# Reading a minibinder's interface with NADP oxidoreductase

The target is NADP oxidoreductase from Actinomycetes.

Target sequence: MRTVGILGAGKFGLALARLALAASYRVLVAGSRDPERITSRVGALASGAQPVAVAEVIRADVVILALPFRAHRSLPVAGLRGKLVVDAMNRGWDADGADRQLPGHRSSSEMVQAHLSGARLVKAFNHVGYHELEDDALPGGAEGRKAMAMAGDDPHDLGTVGAMIRALGFDPIVAGPLKEGARFEPGTKPFGARASAEELCAMLDRPRRGSVVPRAERTADAV

Starting binder sequence: SSELVDRLMNESVQAFTIDEMVEILRQVMEEDDFEDTEAEVENGEITEEELRELLADAKVYYVYH

Structure prediction before any mutation:
Amino acid sequence: MRTVGILGAGKFGLALARLALAASYRVLVAGSRDPERITSRVGALASGAQPVAVAEVIRADVVILALPFRAHRSLPVAGLRGKLVVDAMNRGWDADGADRQLPGHRSSSEMVQAHLSGARLVKAFNHVGYHELEDDALPGGAEGRKAMAMAGDDPHDLGTVGAMIRALGFDPIVAGPLKEGARFEPGTKPFGARASAEELCAMLDRPRRGSVVPRAERTADAV
Amino acid sequence: SSELVDRLMNESVQAFTIDEMVEILRQVMEEDDFEDTEAEVENGEITEEELRELLADAKVYYVYH
Repeated sequence: MRTVGILGAGKFGLALARLALAASYRVLVAGSRDPERITSRVGALASGAQPVAVAEVIRADVVILALPFRAHRSLPVAGLRGKLVVDAMNRGWDADGADRQLPGHRSSSEMVQAHLSGARLVKAFNHVGYHELEDDALPGGAEGRKAMAMAGDDPHDLGTVGAMIRALGFDPIVAGPLKEGARFEPGTKPFGARASAEELCAMLDRPRRGSVVPRAERTADAV
Repeated sequence: SSELVDRLMNESVQAFTIDEMVEILRQVMEEDDFEDTEAEVENGEITEEELRELLADAKVYYVYH
């Protein structure tokens, strides 16, 4: 059984915790401080998740960053080296576009990767709001099931995160290497779209075949 | 949400004073995270531009998602 560590006990982090619990993951949740400060909130909103210190949550099999973007700069770089880290954060931008970089600049997940040297980073979950995360999650094969984009540089890590996305109630779609995470950042068509796999592939300009992640027990599903 | 949070939805982060930014962050951030930010402001450990970046992040994280 895999353990999921969630950094961030806000609305989004606790929605992820509830979905992970429903998918039978062991769930650890950390805020920025002592776990006592989030114990009541976690007990009320994600019963079954364990509030822990940051030092414990980063020992999970997968660590999900459900933080404000700037907060990643305070994370323990050495402790995350070699860990599978899911970047579910969104970098803020000015309404005038002043903070958005022109073509040729790094995506937000590449900025996180540059700081978290040696972490195995996959971008996922960022483009669905906390309400929609639970409202849209559906069992495998259900009509109307929504898709979730992910990006990362290691196909094995994409397979692992894809299996988690599927278990949480979404169809995983590979957008490409980590830099392709830019294609589902705030301000892009996928962001907030609540799209089917077909629709999401079209928004990402990706063929559906080759973008669908195989199930963990089987090697290929070229559909 | 407060008048300041509503203004954040409609105005550039450049339009806010330091005091206004701190007050918005107090309202939208989790208590632990805000205490860290407040300490950084008090100690001069965060620049005004870094605080505006945090405000932009807060707009996406706490208000939209």

All structures and outcomes here are computed predictions, plausible but not verified by measurement.

## 1. Glu50→Gln and Asp57→Asn

In the starting design, our first template, Glu50 grazes target Arg70, while Asp57 rests against target Phe69 and hydrogen-bonds to the backbone of Arg70 and Gly92. What happens when both acids in the binder's fourth helix become amides?

The mutant ranks worse and cannot be placed reliably on the target. Negative charge near Arg70 may matter, though neither edit is tested alone.

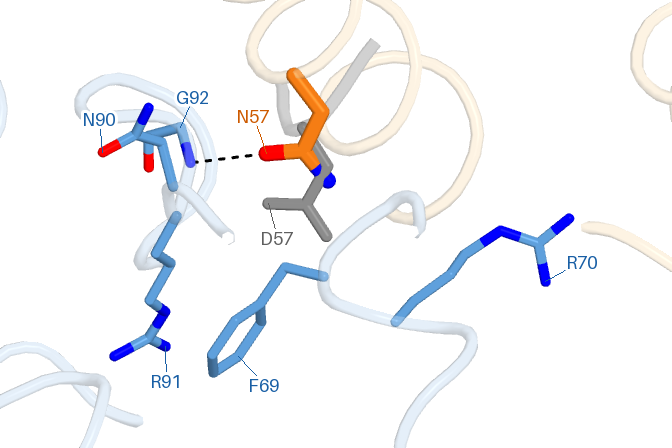
Asp57→Asn, with the old side chain gray, the new one orange, and target residues including Phe69, Arg70 and Gly92 blue. Throughout, dashed lines are the polar contacts of just the one model drawn; only those that persist from model to model count as bonds in the text.

## 2. Glu30→Lys and Tyr61→Phe

The binder's loop residue Glu30 forms a salt bridge with target Arg41 and a hydrogen bond with the Gly10 backbone. Tyr61, in the fourth helix, lies along target Ala66, Leu67 and Pro68, bonding to the Ala66 backbone. How does a charge reversal fare alongside a lost hydroxyl?

Predicted binding is reduced, and no dependable arrangement emerges. Lysine may be repelled by Arg41, but the share of Phe61 is unknown.

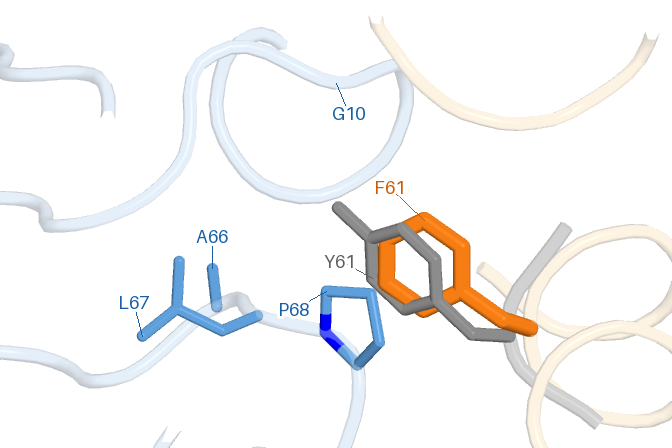
Tyr61→Phe beside target Gly10, Ala66, Leu67 and Pro68.

## 3. Glu30→Asp and Asp36→Asn

Suppose Glu30, the partner of target Gly10 and Arg41, is shortened, while Asp36 in the third helix loses the charge that pairs it with target Arg33. Does the ranking move?

It stays about the same, so the template stands. Asp30 only brushes target Ala9, Gly10 and Arg41, and Asn36 hydrogen-bonds to target Ser32 and Arg33. Neither original salt bridge appears essential.

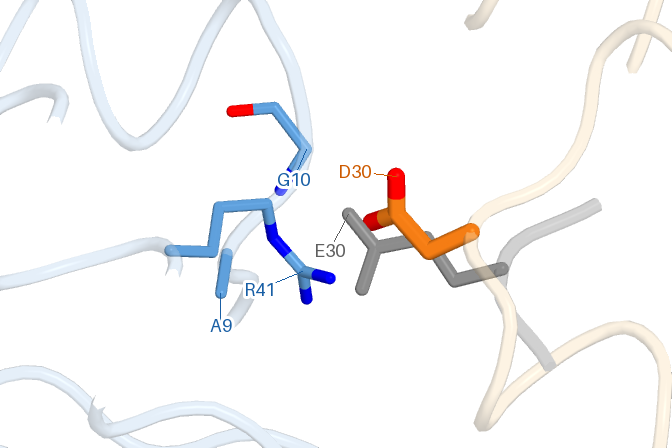
Glu30→Asp near target Ala9, Gly10 and Arg41.

## 4. Asp32→Arg and Lys59→Glu

Asp32, in the third helix, leans on target Arg33 and Arg37, pairing with the latter's charge. Lys59, in the fourth, skims target Ala95. What does reversing both binder charges do?

The predicted effect is negative, with no trustworthy bound structure. A likely cause is placing Arg32 among the target's arginines, although Glu59 could contribute.

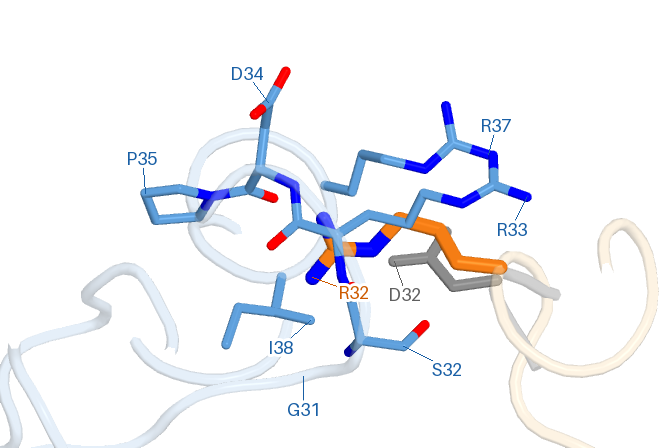
Asp32→Arg, overlaid on the template's pose, with target Ser32, Arg33 and Arg37.

## 5. Glu30→His and Asp33→Glu

Binder Glu30 reaches target Gly10 and Arg41, and Asp33 in the third helix hydrogen-bonds to target Ser32. Do a histidine and a longer acid make a difference?

Predicted binding is essentially unchanged. His30 settles against target Arg41, Glu33 finds no lasting partner, and binder Asp32 stops packing against target Arg33. The Asp33 hydrogen bond therefore seems to contribute little.

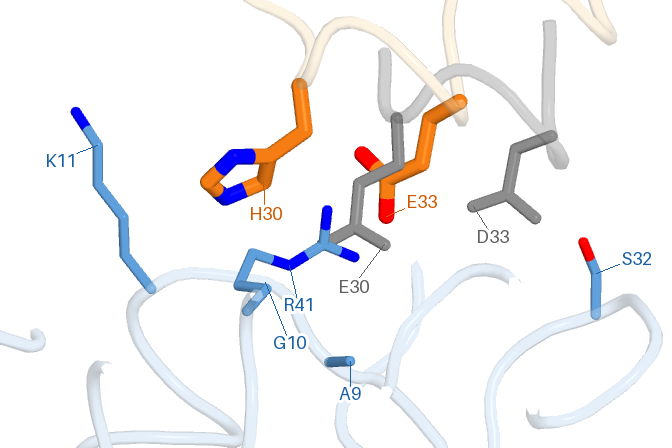
Glu30→His and Asp33→Glu with target Gly10, Ser32 and Arg41.

## 6. Val60→Glu

Val60, in the fourth helix, sits against target Asn90 and Trp93. What if this small hydrophobic residue becomes a longer, charged one?

The mutant ranks about level with the template and is set aside. Glu60 contacts target Asn90 and Pro186, and the backbone of binder Val13 gains a hydrogen bond to target Asp94. Glutamate's methylene groups may stand in for valine.

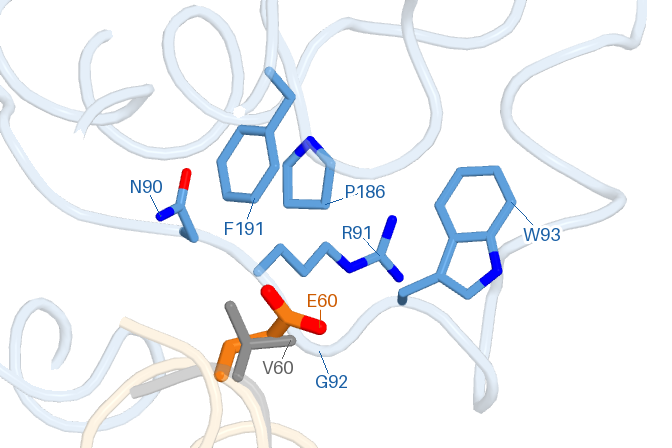
Val60→Glu among target Asn90, Trp93, Pro186 and Phe191.

## 7. Ser12→Gly and Ala56→Ser

Ser12, in a binder loop, hydrogen-bonds to target Asp94, while Ala56 in the fourth helix meets target Gly92. What follows from removing one hydroxyl and adding another?

The pair is computed to be unfavorable, and the binder's position becomes uncertain. A lost hydrogen bond, a looser loop or serine's weaker preference for helices could each be responsible.

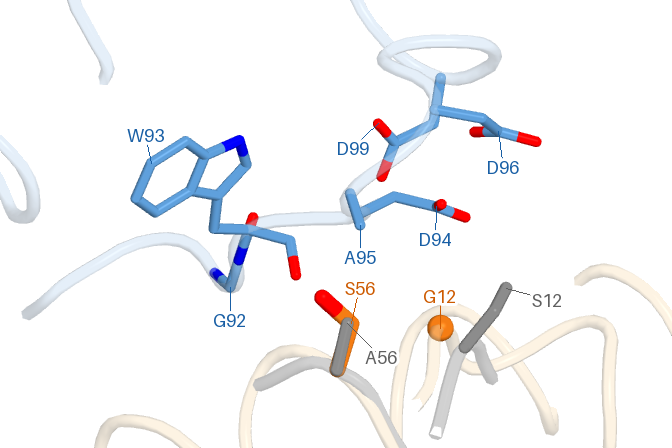
Ala56→Ser and Ser12→Gly near target Gly92, Trp93, Asp94 and Asp96.

## 8. Asp33→Tyr

Binder Asp33 still offers just its hydrogen bond to target Ser32. How does a large aromatic side chain fare there?

The mutant ranks far better and becomes the template. Tyr33 spreads across target Gly31, Ser32, Leu67, Pro68 and Ala71, probably covering a partly nonpolar surface that neither acid could use.

Binder Val13, Met29 and Glu30 also gain packing against target Asp94, Pro68 and Gly10, respectively. The gain comes despite binder Asp32 losing its salt bridge to Arg37, Tyr61 its bond to Ala66, and Tyr62 its contact with Pro68.

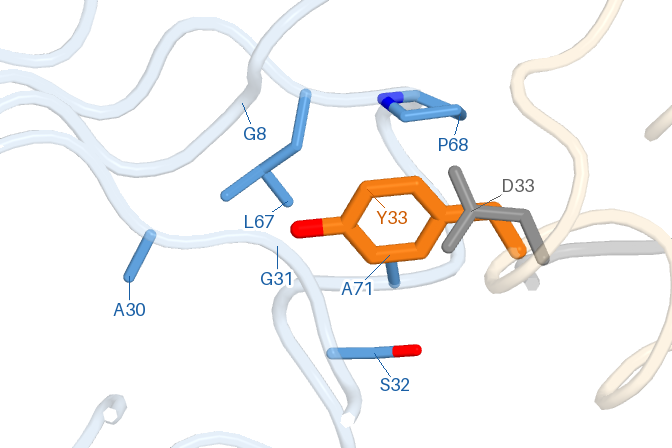
Asp33→Tyr with target Gly31, Ser32, Leu67, Pro68 and Ala71.

## 9. Glu30→Asp and Ala56→Glu

In the new template, Glu30 lies against target Gly10 and Ala56 against target Gly92. Does shortening the first and putting a long acid at the second matter?

The predicted effect is roughly neutral, and neither edit is kept. Asp30 hydrogen-bonds to the Gly10 backbone, and Glu56 touches target Gly92 and Trp93. Losses elsewhere, including the bond from binder His65 to target Asn90, may offset these gains.

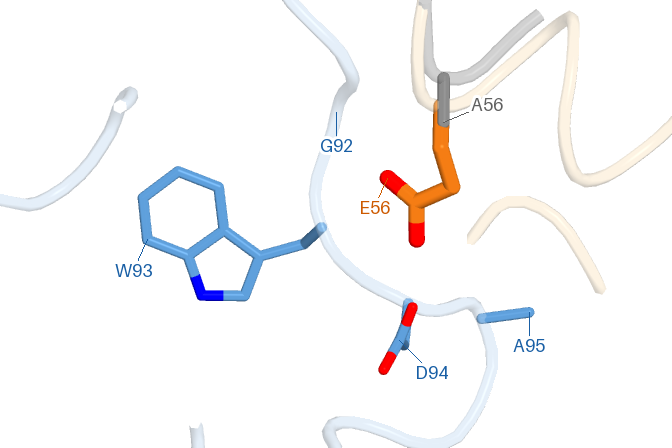
Ala56→Glu alongside target Gly92, Trp93, Asp94 and Ala95.

## 10. Tyr64→Val

Tyr64 closes the fourth helix, with its side chain against target Gly129 and Phe191 and its backbone bonded to that of target Tyr130. What does a compact valine do here?

It is expected to hurt greatly, and no convincing complex forms. Valine probably cannot reproduce tyrosine's reach and fit, and its branching suits a helix less well.

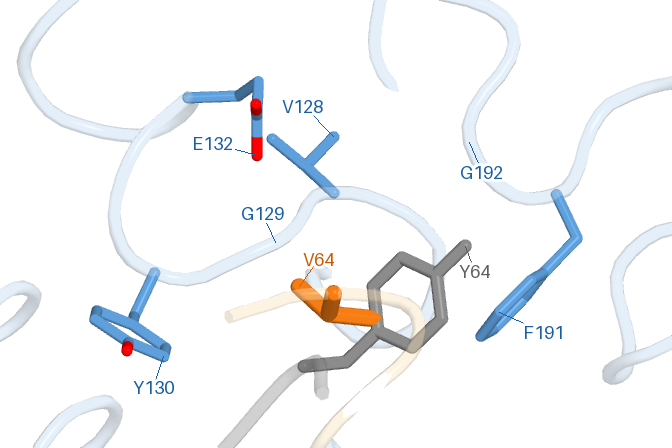
Tyr64→Val, overlaid on the template's pose, with target Gly129, Tyr130 and Phe191.

## 11. Asp32→Leu and His65→Phe

Binder Asp32 now hydrogen-bonds to target Ser32 and touches Arg33. The binder's terminal His65 makes backbone bonds with target Lys11 and Phe12, rests on Phe12 and hydrogen-bonds to Asn90. What if both become hydrophobic?

Predicted binding is sharply reduced, leaving no reliable contacts to inspect. Neither new side chain can hydrogen-bond, which suggests that at least one of these sites needs polarity.

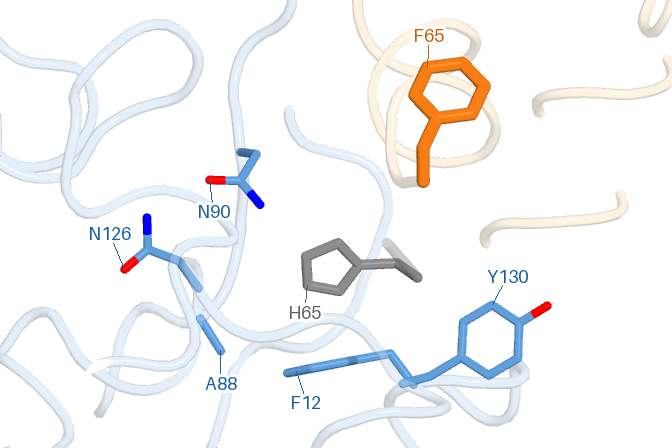
His65→Phe, overlaid on the template's pose, with target Phe12, Asn90 and Asn126.

## 12. Glu30→Gln and Tyr61→Asp

Binder Glu30 touches target Gly10, and Tyr61 covers target Leu67 and Pro68. What comes of neutralizing the first and trading the second for a small acid?

The combination is computed to be highly favorable and becomes the template. Gln30 stays against Gly10, while Asp61 only grazes target Pro68 and Asn90. Binder Glu50 gains a salt bridge to target Arg70 and Val60 reaches target Phe191, though His65 loses its bond to Asn90.

Removing the bulky ring may let the helix seat differently, or a neutral amide may suit the target's glycine-rich loop. The contacts do not settle which edit matters.

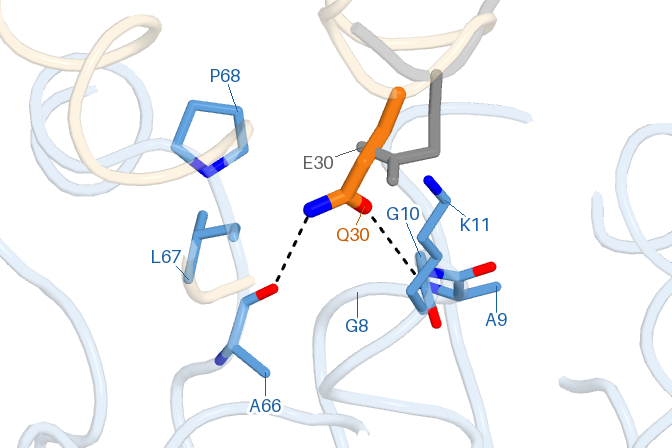
Glu30→Gln near target Gly8, Ala9, Gly10 and Ala66.

## 13. Gln30→Tyr and Tyr62→Phe

Binder Gln30 sits on target Gly10, and Tyr62 in the fourth helix lightly touches target Tyr130. How does adding a ring to the loop play out, with a hydroxyl removed from the helix?

The mutant ranks worse, and the binder shifts on the target. Tyr30 lies against target Leu67 and Pro68, and Phe62 has no persistent contact. Binder Met29 moves from target Pro68 to Lys11 and Tyr130, while Asp32 loses contacts with target Ser32 and Arg33. The new ring may be too bulky for the previous seating.

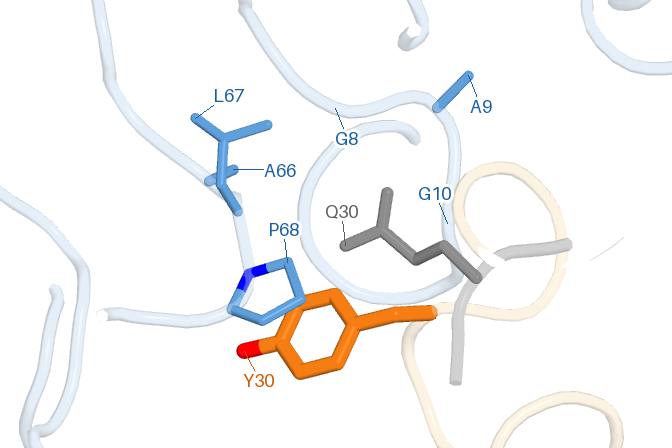
Gln30→Tyr with target Gly10, Leu67 and Pro68.

## 14. Gln30→Asp and Tyr64→Phe

Binder Gln30 meets target Gly10, and Tyr64 engages target Gly129, Tyr130 and Phe191. What if an acid returns to the loop and the tyrosine sheds its hydroxyl?

The predicted effect is strongly negative. Yet Asp30 bonds to the Gly10 backbone, and Phe64 lies against target His127, Val128, Gly129, Phe191 and Gly192. Binder Asp32 and Glu35 do lose interactions with target Arg33, but the contacts hardly explain so large a drop. The amide, the hydroxyl or both may be important.

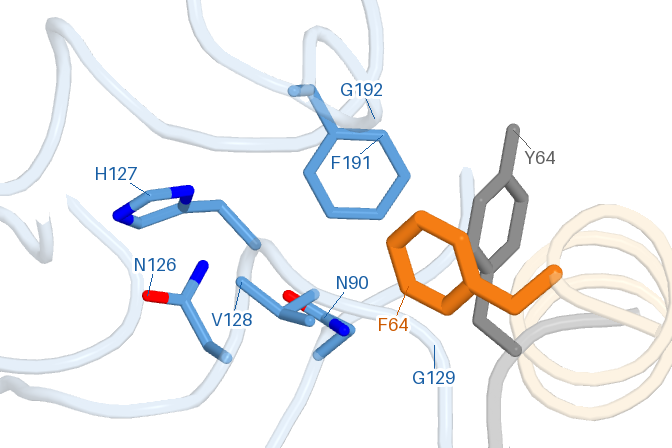
Tyr64→Phe among target His127, Val128, Gly129, Phe191 and Gly192.

## 15. Leu54→Arg and Val60→Ala

On the fourth helix, Leu54 leans on target Arg70, and Val60 fits against target Asn90, Pro186 and Phe191. What results from charging one and trimming the other?

These edits are expected to hurt. Arg54 holds no stable contact, and Ala60 merely skims target Asn90 and Gly92. Repulsion from Arg70 or lost packing may outweigh new salt bridges from binder Glu50 and Glu53 to target Arg73 and Arg70.

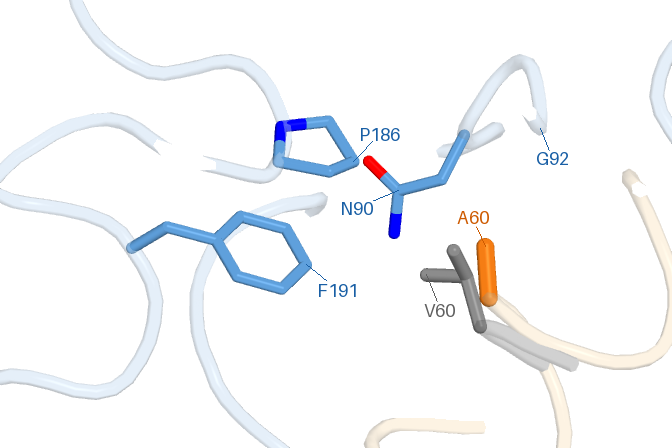
Val60→Ala beside target Asn90, Gly92, Pro186 and Phe191.

## 16. Leu54→Val and Lys59→Arg

Binder Leu54 rests on target Arg70, while Lys59 now has no regular partner. Do two conservative edits change anything?

Predicted binding is improved, and both are kept. Val54 preserves the contact with Arg70, while Arg59 forms a salt bridge with target Asp94 and hydrogen-bonds to the Trp93 backbone. Arginine's broad guanidinium group is a plausible source of the gain, although no mutant isolates it.

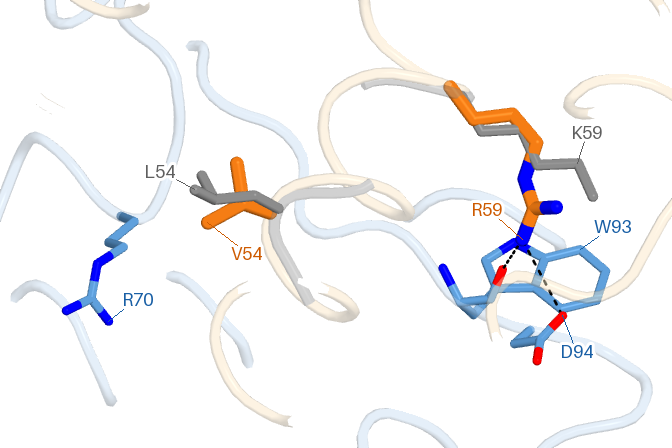
Lys59→Arg and Leu54→Val with target Arg70, Trp93 and Asp94.

## What the predictions favor

Mutant 16 is the best design overall and ranks far better than the start. It carries Glu30→Gln, Asp33→Tyr, Leu54→Val, Lys59→Arg and Tyr61→Asp.

Final binder sequence: SSELVDRLMNESVQAFTIDEMVEILRQVMQEDYFEDTEAEVENGEITEEELREVLADARVDYVYH

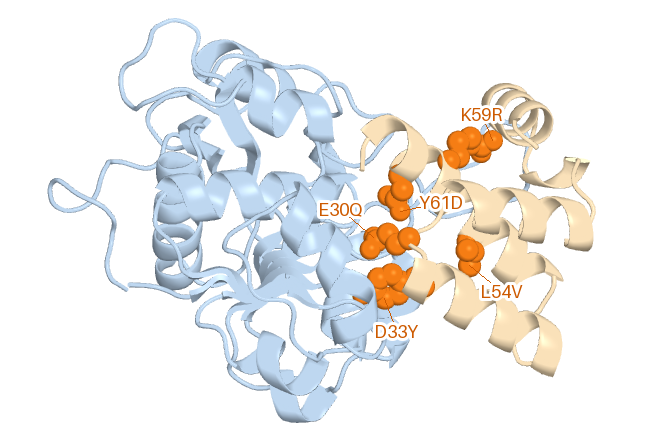
The final complex, with the target pale blue, the binder pale orange and side chains that differ from the start as orange spheres.

The predictions favor tyrosine at two binder positions, each supported by a single edit: 33, against target Leu67, Pro68 and Ala71, and 64, against target Gly129 and Phe191. They also favor Gln30 together with the small Asp61. In the final model, Gln30 hydrogen-bonds to the target backbone at Ala9, Gly10 and Ala66.

Around these anchors, the favored design matches the target's charges. Binder acids at 31, 32, 35 and 36 face target Arg33 and Arg37, those at 40 and 50 face Arg70, and binder Arg59 and Ser12 engage target Asp94. Positions 54 and 60 appear to want enough aliphatic bulk to pack, and a polar His65 suits target Phe12 and Asn126.

The predictions disfavor valine at 64. With less certainty, because the edits come in pairs, they also argue against positive charge at 30, 32 or 54 near the target's arginines, neutralizing both 50 and 57, making both 32 and 65 hydrophobic, and placing glycine at 12, tyrosine at 30, alanine at 60 or phenylalanine at 64.